The target is a bacterial protein containing a polymerase beta nucleotidyltransferase domain, and the chain used here may be just one domain of it.

Target sequence: MKYGLPNFTIEQIRGVFARFPEIEKAVLYGSRAKGNYQAGSDIDLTLYGDALTPDLCDKIANELDDLLLPYTIDLSLFDELDHVKLREHIERMGVTFYERAKQYSS

The binder is a helical miniprotein of 81 residues.

Starting sequence: SLSLREKFEIFKERVREILRNGLEDYEELDNLYDDFRKALEESKEEAEEVEKIEEEAKEFIREVRKEIKKIRKRKAKEAQQ

Predicted starting complex, target first:
């Protein structure tokens, strides 16, 4: 269990992200990153990637919503966050939740 | 044995009970959701019926998430008073 989430929940969310190569990184912030979450707290995630668009973010959010999980996932694009102090806080205090694997031939 | 539809109705009733109890048994939700997800994945019933139940389940789960937020907000306000 990590961030107050079962390991299988973490793997389900990461599995969605892995299907979108436009996602370079997903960063967890908010109460679950700080460790002061409560029962039913949101999962606050922001996405990094130069190829991400608002339409793609909506598609990713819909796929996360289609997971049969009891958690609300608040998904955003880092570059579209308007609050400078929030962006700075995420970069300082956020926790890398997912990072795209390097492409690899075997 | 129970049909997938019957399992879904039981799942909904058990979740509703947790919500009425003010989320005191919130950790039980993980087990309920996992058990139902497995029932969907393992079902040998007709694909159309399984798909229909899955869509109904997604809608139900969205409503549950909204209710959880309402309960959390009520509890937070009560704790401030």
């Amino acid at each position: 269990m990590k961030y107050g989430l079962p390991n299988f929940t973490i793997e389900q969310i990461r599995g969605v992200f892995a299907r979108f190569p436009e996602i370079e990184k997903a960063v967890l912030y908010g109460s679950r990153a700080k460790g002061n979450y409560q029962a039913g707290s949101d999962i606050d995630l922001t996405l990094y990637g130069d190829a991400l668009t608002p339409d793609l973010c909506d598609k990713i959010a819909n796929e996360l919503d289609d997971l049969l999980l009891p958690y609300t996932i608040d998904l955003s694009l880092f570059d579209e966050l308007d609050h400078v102090k929030l962006r700075e806080h995420i970069e300082r205090m956020g926790v890398t939740f997912y990072e795209r694997a390097k492409q690899y031939s075997s | 044995s129970l049909s997938l539809r019957e399992k879904f109705e039981i799942f909904k009733e058990r979740v509703r009970e947790i919500l009425r109890n003010g989320l005191e048994d919130y950790e039980e939700l993980d087990n309920l959701y996992d058990d139902f997800r497995k029932a969907l994945e393992e079902s040998k019933e007709e694909a159309e019926e399984v798909e229909k139940i899955e869509e109904e389940a997604k809608e139900f789960i969205r409503e549950v998430r909204k209710e959880i937020k309402k309960i959390r907000k009520r509890k937070a306000k009560e704790a401030q008073q």

The site on the target combines helical residues (Phe8, Thr9, Gln12 and Asp65 to Leu67) with loop residues (Pro6, Gln38 to Asp42 and Leu68 to Thr72). All structures and outcomes here are computed, so each verdict describes a predicted interface that no experiment has tested. Each trial alters the parent sequence, meaning the best design so far, and is compared with it.

What happens with arginine in place of Ile61, in the binder's third helix?

Result: The variant ranks lower, and Ile61 stays. Neither it nor the starting design can be placed reliably on the target, so there are no contacts to explain the difference.

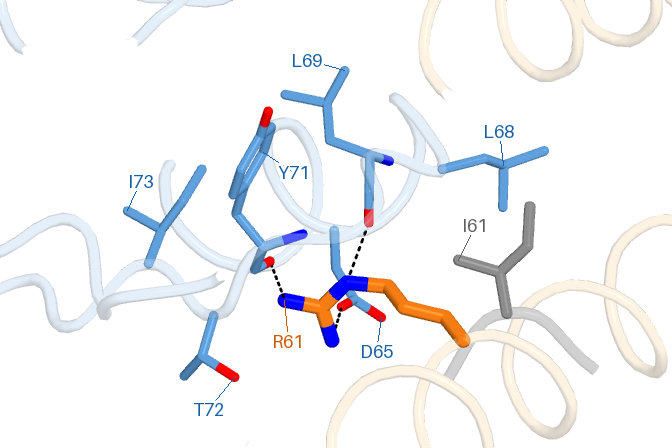
Arginine in place of binder Ile61, with the old side chain gray, the new one orange, and target residues, including Asp65, Leu68 and Tyr71, blue. Dashes in these pictures mark polar contacts in a single prediction; the text counts only contacts that most of the models share.

How does the binder fare with leucine in place of Arg37, in its second helix?

Result: This is a predicted loss. A long, charged side chain gives way to a shorter, nonpolar one, but with the binding mode uncertain before and after, the cause remains open.

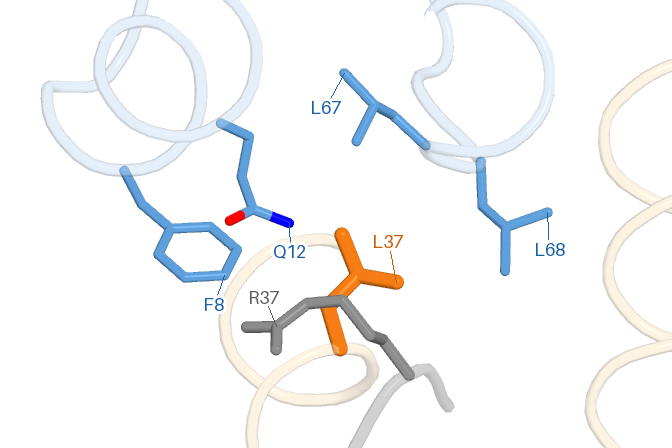
Leucine in place of binder Arg37, with target Phe8, Gln12, Leu67 and Leu68.

Does asparagine in place of Asp30, also in the second helix, make a difference?

Result: The ranking is about the same, and Asp30 is retained. Asparagine keeps the shape of aspartate without its charge, and the binder still has no well-defined position on the target.

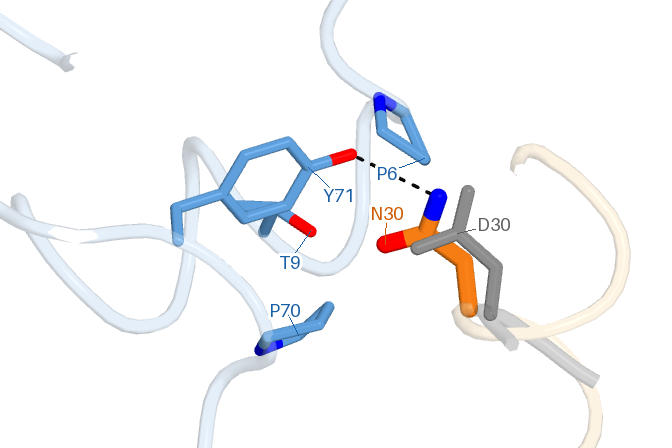
Asparagine in place of binder Asp30, with target Pro6, Thr9, Pro70 and Tyr71.

What about valine in place of Leu29 in the second helix, together with serine in place of Arg72 in the third?

Result: The pair is computed to be unfavorable and is dropped. Both side chains become shorter, but their effects cannot be separated, and neither design yields a dependable model of the complex.

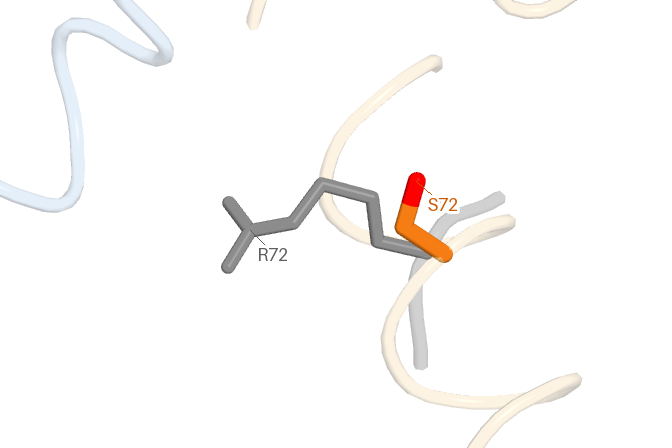
Serine in place of binder Arg72, with the old binder laid onto the new pose and no target residue near enough to draw.

What follows from phenylalanine in place of both Tyr26, in the second helix, and Glu54, in the third?

Result: This is a large predicted gain, and both substitutions enter the parent sequence. The binder, previously without a reliable placement, now has a defined one. Its Phe26 rests against Ala39, Gly40, Pro70 and Tyr71 of the target, spanning two loops, while its Phe54 lies against target Asp66 and Leu68.

Removing the tyrosine hydroxyl may make the ring at 26 easier to bury. At 54, a nonpolar ring plausibly suits the target's leucine, and it removes a negative charge near an aspartate. Since the substitutions arrive together, neither can take the credit alone.

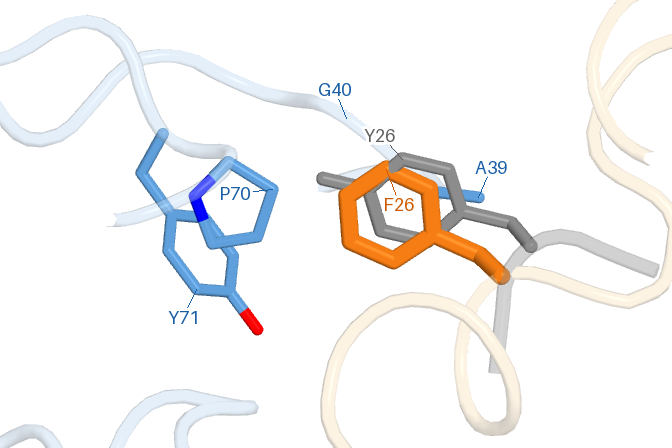
Phenylalanine in place of binder Tyr26, with target Ala39, Gly40, Pro70 and Tyr71.

How does tryptophan in place of Tyr33, in the second helix, compare?

Result: It ranks about level, so the parent sequence stands. Tyrosine sits against target Leu68, Leu69 and Pro70; tryptophan does too, adding a hydrogen bond to the Leu68 backbone. Elsewhere, binder Arg37 reaches target Gln12, while binder Phe26 loses touch with target Pro70. These changes may offset one another.

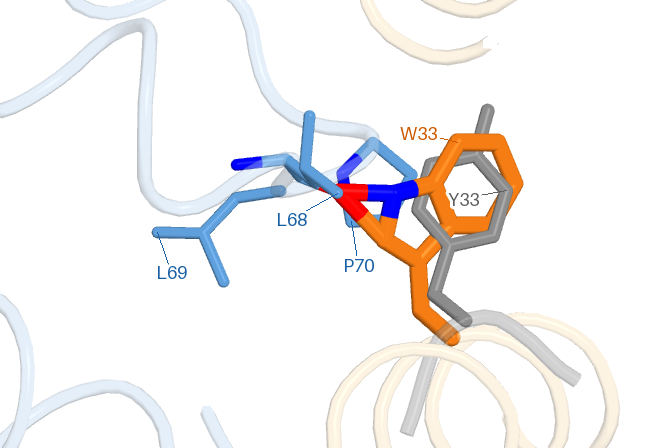
Tryptophan in place of binder Tyr33, with target Leu68, Leu69 and Pro70.

What is the effect of isoleucine in place of Lys58, in the third helix?

Result: The substitution is predicted to destabilize the complex. Lysine lies along target Asp66 and Leu68 and forms a salt bridge with Asp66, whereas isoleucine only grazes these residues and Asp65. The shorter, uncharged side chain probably lacks both the reach and the attraction that this acidic patch rewards.

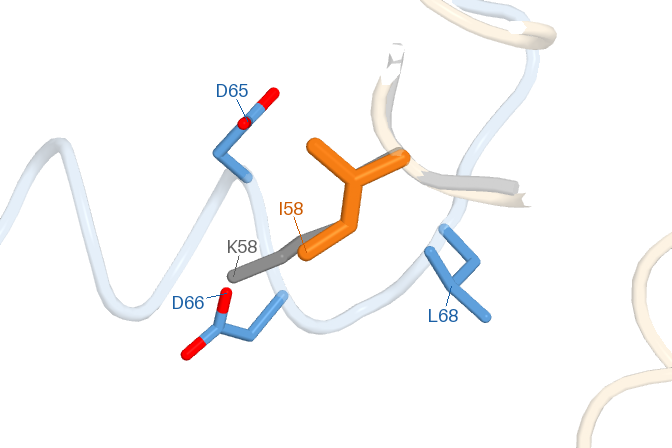
Isoleucine in place of binder Lys58, with target Asp65, Asp66 and Leu68.

What does a charge reversal in the third helix do, with glutamate in place of Arg72?

Result: The variant ranks higher and becomes the parent sequence. Arginine contacts target Gly40 and forms a salt bridge with Asp42. Glutamate gives up that bridge, fits against target Gln38 and Gly40, and hydrogen-bonds to the Gly40 backbone, while binder Ile68 loses its contact with Gly40. A carboxylate is a good acceptor for exposed backbone NH groups, which may be worth more at this loop than a surface salt bridge.

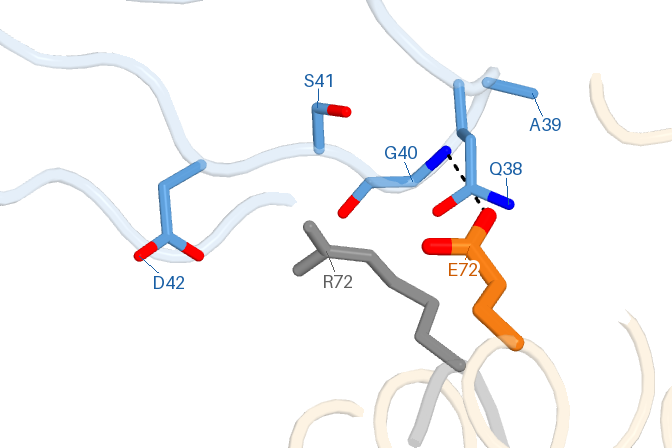
Glutamate in place of binder Arg72, with the target segment from Gln38 to Asp42.

Where does leucine in place of Tyr33, in the second helix, rank?

Result: It is computed to be favorable and is carried forward. Leucine touches target Leu69 and Pro70, just as tyrosine does in the parent sequence, and binder Ile68 gains a contact with Pro70. Given that tryptophan makes little difference here, a large ring seems unnecessary, and a compact nonpolar side chain may let the helices settle more comfortably against the loop.

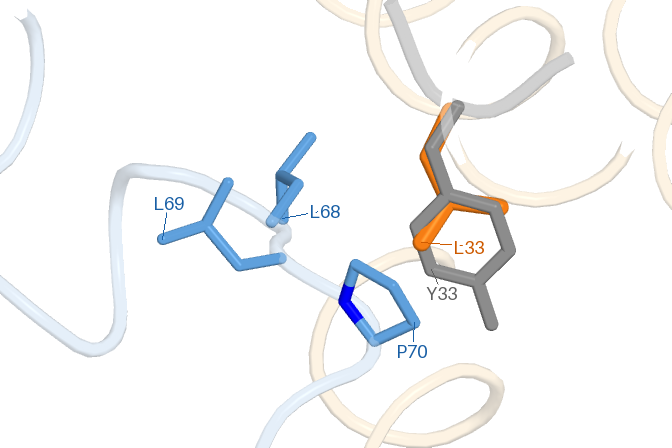
Leucine in place of binder Tyr33, with target Leu68, Leu69 and Pro70.

Does alanine in place of Ile61, in the third helix, alter the prediction?

Result: There is no clear change, and Ile61 remains. Both side chains contact target Leu68. Binder Leu33 loses its contact with target Leu69, and binder Arg65 its hydrogen bond to the backbone of target Tyr71, without evident cost. The bulk of isoleucine appears dispensable.

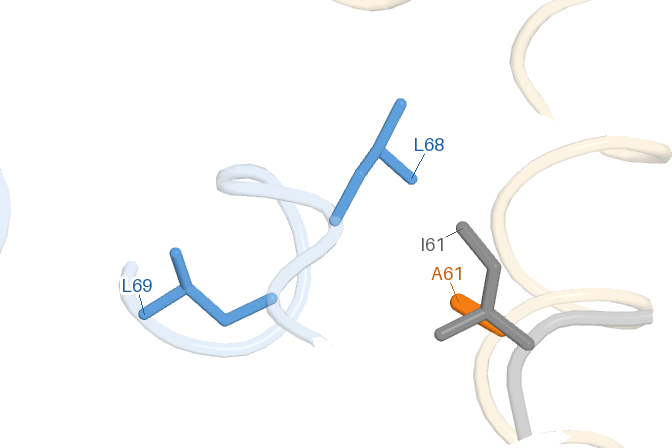
Alanine in place of binder Ile61, with target Leu68 and Leu69.

What comes of valine in place of Phe26 in the second helix, combined with tryptophan in place of Ile61 in the third?

Result: The variant ranks far lower. In the parent sequence, Phe26 meets target Ala39, Gly40, Pro70 and Tyr71, and Ile61 meets target Leu68; the variant can no longer be placed with confidence. Valine may be too small to span the loops, or tryptophan too large for its space, and this trial cannot tell the two apart.

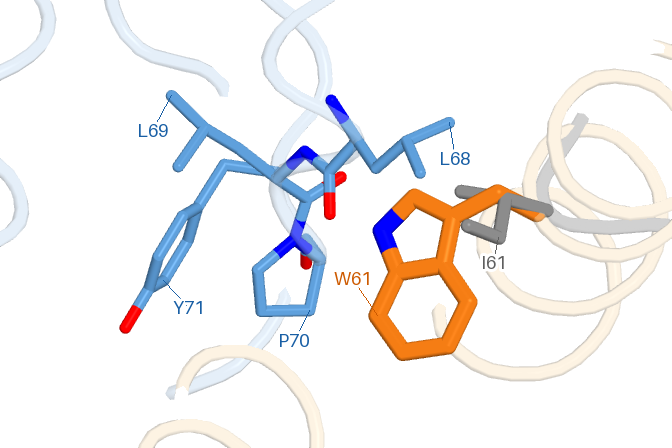
Tryptophan in place of binder Ile61, with target Leu68, Leu69, Pro70 and Tyr71.

How does the complex respond to leucine in place of Arg65, in the binder's third helix?

Result: The outcome is a predicted loss. Arginine forms a salt bridge with target Asp65, hydrogen-bonds to the backbone of Leu69 and Tyr71, and leans on Pro70 and Tyr71. Leucine preserves only the packing. The salt bridge from binder Arg62 to target Asp65 also disappears, as does the contact of binder Ile68 with target Pro70. Arginine's charged tip seems to anchor a polar network that a hydrocarbon cannot sustain.

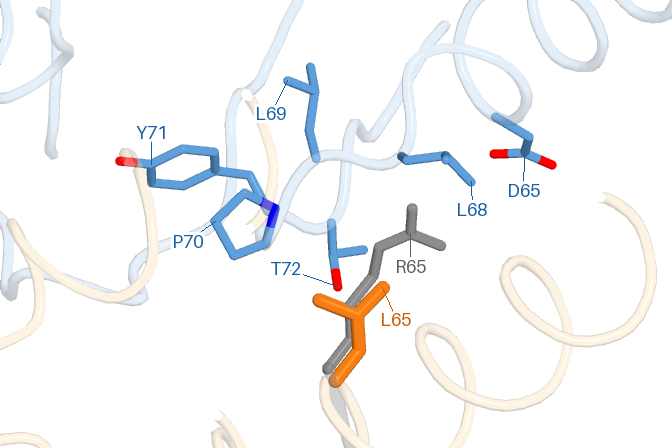
Leucine in place of binder Arg65, with target residues including Asp65, Leu69, Pro70 and Tyr71.

What happens with methionine in place of Arg37, in the second helix?

Result: It is computed to be strongly unfavorable. Arginine only brushes target Gln12, Leu67 and Leu68, yet with methionine the binder's placement becomes uncertain. Such light contacts do not explain so large an effect, though the positive charge may matter near the target's acidic residues.

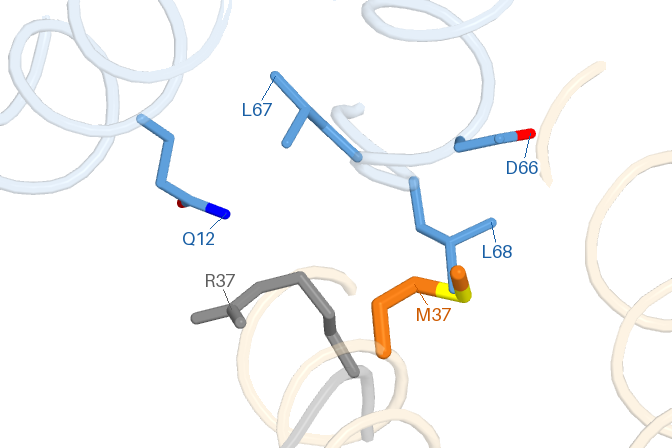
Methionine in place of binder Arg37, with the variant laid onto the earlier design's pose beside target Gln12, Asp66, Leu67 and Leu68.

And arginine in place of Lys58, in the third helix?

Result: The two rank about equally, and lysine is kept. Arginine maintains the salt bridge with target Asp66 and the contact with Leu68, although it no longer packs against Asp66. Set beside the isoleucine trial, this suggests that a long, positively charged side chain is what counts.

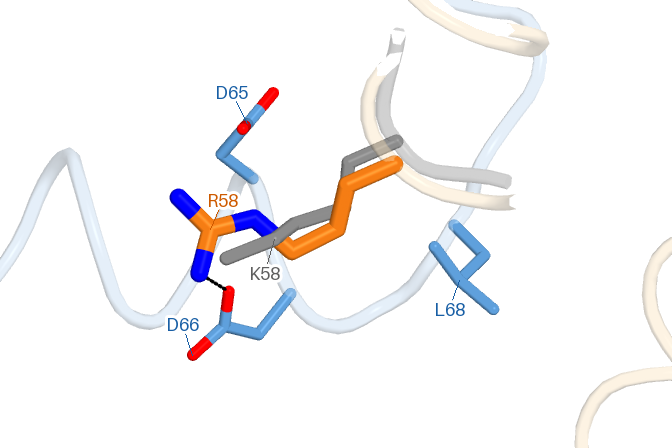
Arginine in place of binder Lys58, with target Asp65, Asp66 and Leu68.

What does serine in place of Ala76, toward the end of the third helix, do?

Result: The prediction is essentially unchanged, and alanine stays. Alanine scarcely reaches target Gln38, while serine forms a hydrogen bond with it. At the edge of an interface, such a bond may do little more than replace one with water.

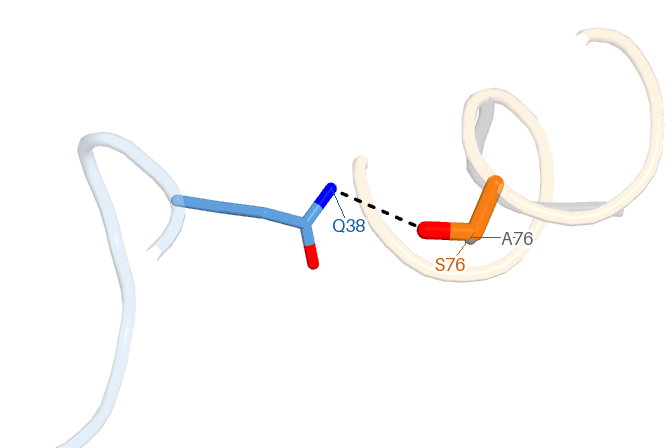
Serine in place of binder Ala76, with target Gln38.

How does tyrosine in place of Asp34, in the second helix, fare?

Result: It is computed to be roughly neutral and is not adopted. Aspartate contacts target Phe8, and tyrosine extends to Gln12 as well. Binder Asp30 also gains a contact with Phe8, and binder Arg37 a hydrogen bond to the backbone of target Asp66. More contacts do not necessarily make a better predicted interface.

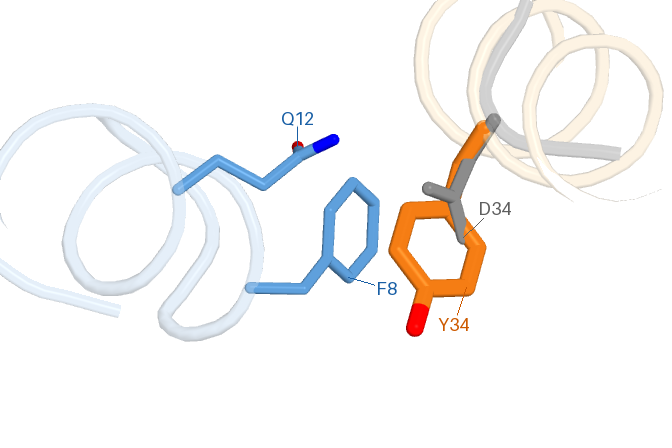
Tyrosine in place of binder Asp34, with target Phe8 and Gln12.

What is the outcome with tryptophan in place of Arg37, in the second helix?

Result: This is a large predicted loss. Tryptophan presses against target Leu68, which arginine only skims, but binder Leu33 loses target Leu69 and binder Glu72 loses target Gln38. The ring may disturb the fit. However, since leucine and methionine also rank lower, the loss of arginine's charge or polarity is a likelier common cause.

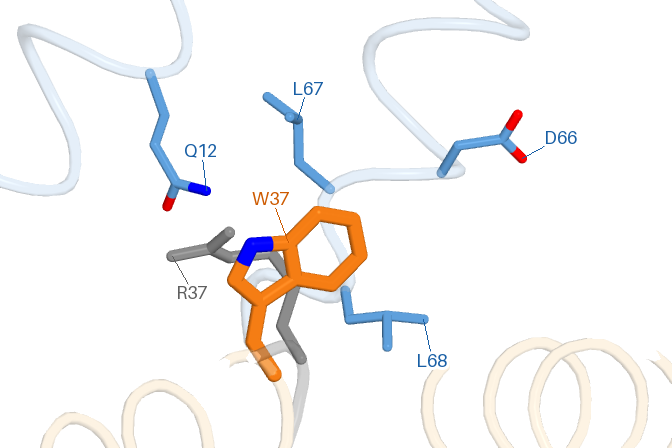
Tryptophan in place of binder Arg37, with target Gln12, Asp66, Leu67 and Leu68.

What about tyrosine in place of Ile61 along with histidine in place of Glu72, both in the third helix?

Result: Together they are predicted to destabilize the complex greatly. Tyrosine contacts target Leu69 in addition to Leu68. Histidine stays against target Gln38 and Gly40, but hydrogen-bonds to the backbone of Ala39, where glutamate in the parent sequence bonds to that of Gly40 and Ser41. Target Phe8 gains binder Arg37 and loses binder Asp34, and target Tyr71 loses its packing with binder Asp30. Either substitution, or both, could be responsible.

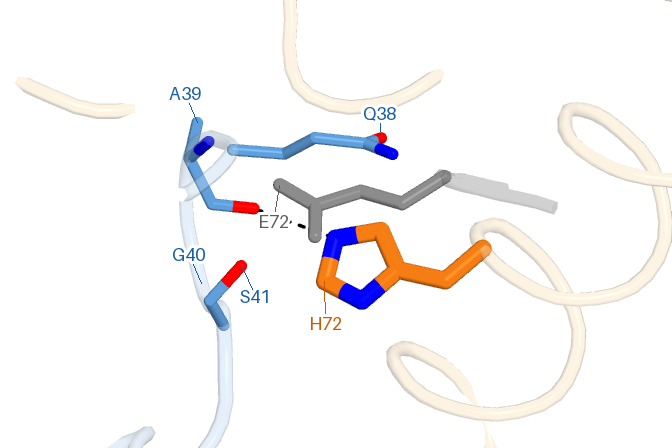
Histidine in place of binder Glu72, with target Gln38, Ala39, Gly40 and Ser41.

How does phenylalanine in place of Ile61 rank on its own?

Result: It ranks far lower. The ring adds target Leu69 to the existing Leu68 contact, but over in the binder's second helix, Leu29 loses target Pro70 and Asp30 no longer packs against target Pro6 and Tyr71. An aromatic ring at 61 may wedge that helix away, which would fit both the tolerance of alanine and the large predicted losses of the pairs containing tryptophan or tyrosine.

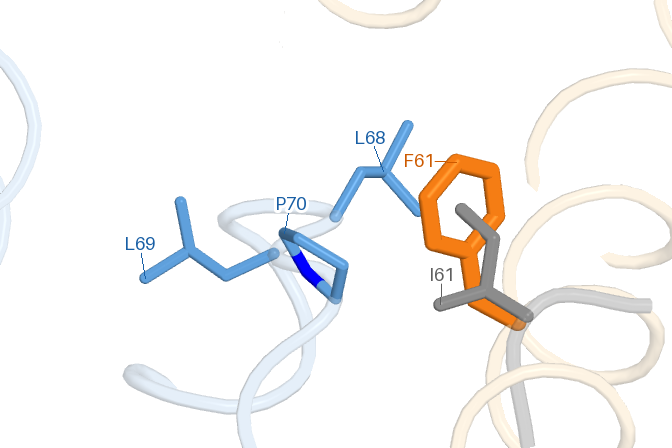
Phenylalanine in place of binder Ile61, with target Leu68, Leu69 and Pro70.

The best design overall carries phenylalanine in place of Tyr26 and Glu54, leucine in place of Tyr33, and glutamate in place of Arg72. It ranks far higher than the start, and its interface is predicted with confidence.

Final sequence: SLSLREKFEIFKERVREILRNGLEDFEELDNLLDDFRKALEESKEEAEEVEKIFEEAKEFIREVRKEIKKIEKRKAKEAQQ

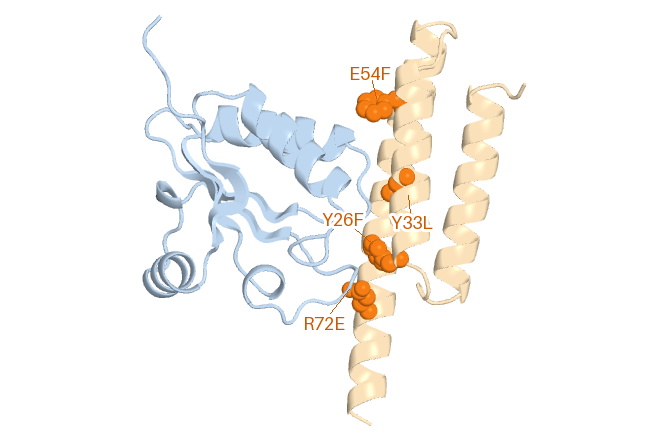
The whole final complex, with the target pale blue, the binder pale orange, and side chains that differ from the start as orange spheres.

Against this target, the predictions favor a nonpolar face over the target loop from Leu68 to Tyr71. Phenylalanines at binder positions 26 and 54, favorable as a pair, cover its two ends. Between them, leucine is preferred to tyrosine at 33, with binder Leu29, Ile61 and Ile68 completing the packing.

Around that face, the predictions favor specific polar partners: lysine or arginine at binder position 58 for target Asp66, arginine at 65 for target Asp65 and the loop backbone, and glutamate at 72 for the backbone of target Gly40 and Ser41. Binder Arg62 and Lys69 add modelled salt bridges to target Asp65 and Asp42, respectively, though no trial varies them. Arginine is also preferred at binder position 37, for reasons its contacts leave unclear.

The predictions argue against aromatic rings at binder position 61 and nonpolar replacements at 37, 58 and 65, and they show no clear reward for the extra contacts of tryptophan at 33, tyrosine at 34 or serine at 76.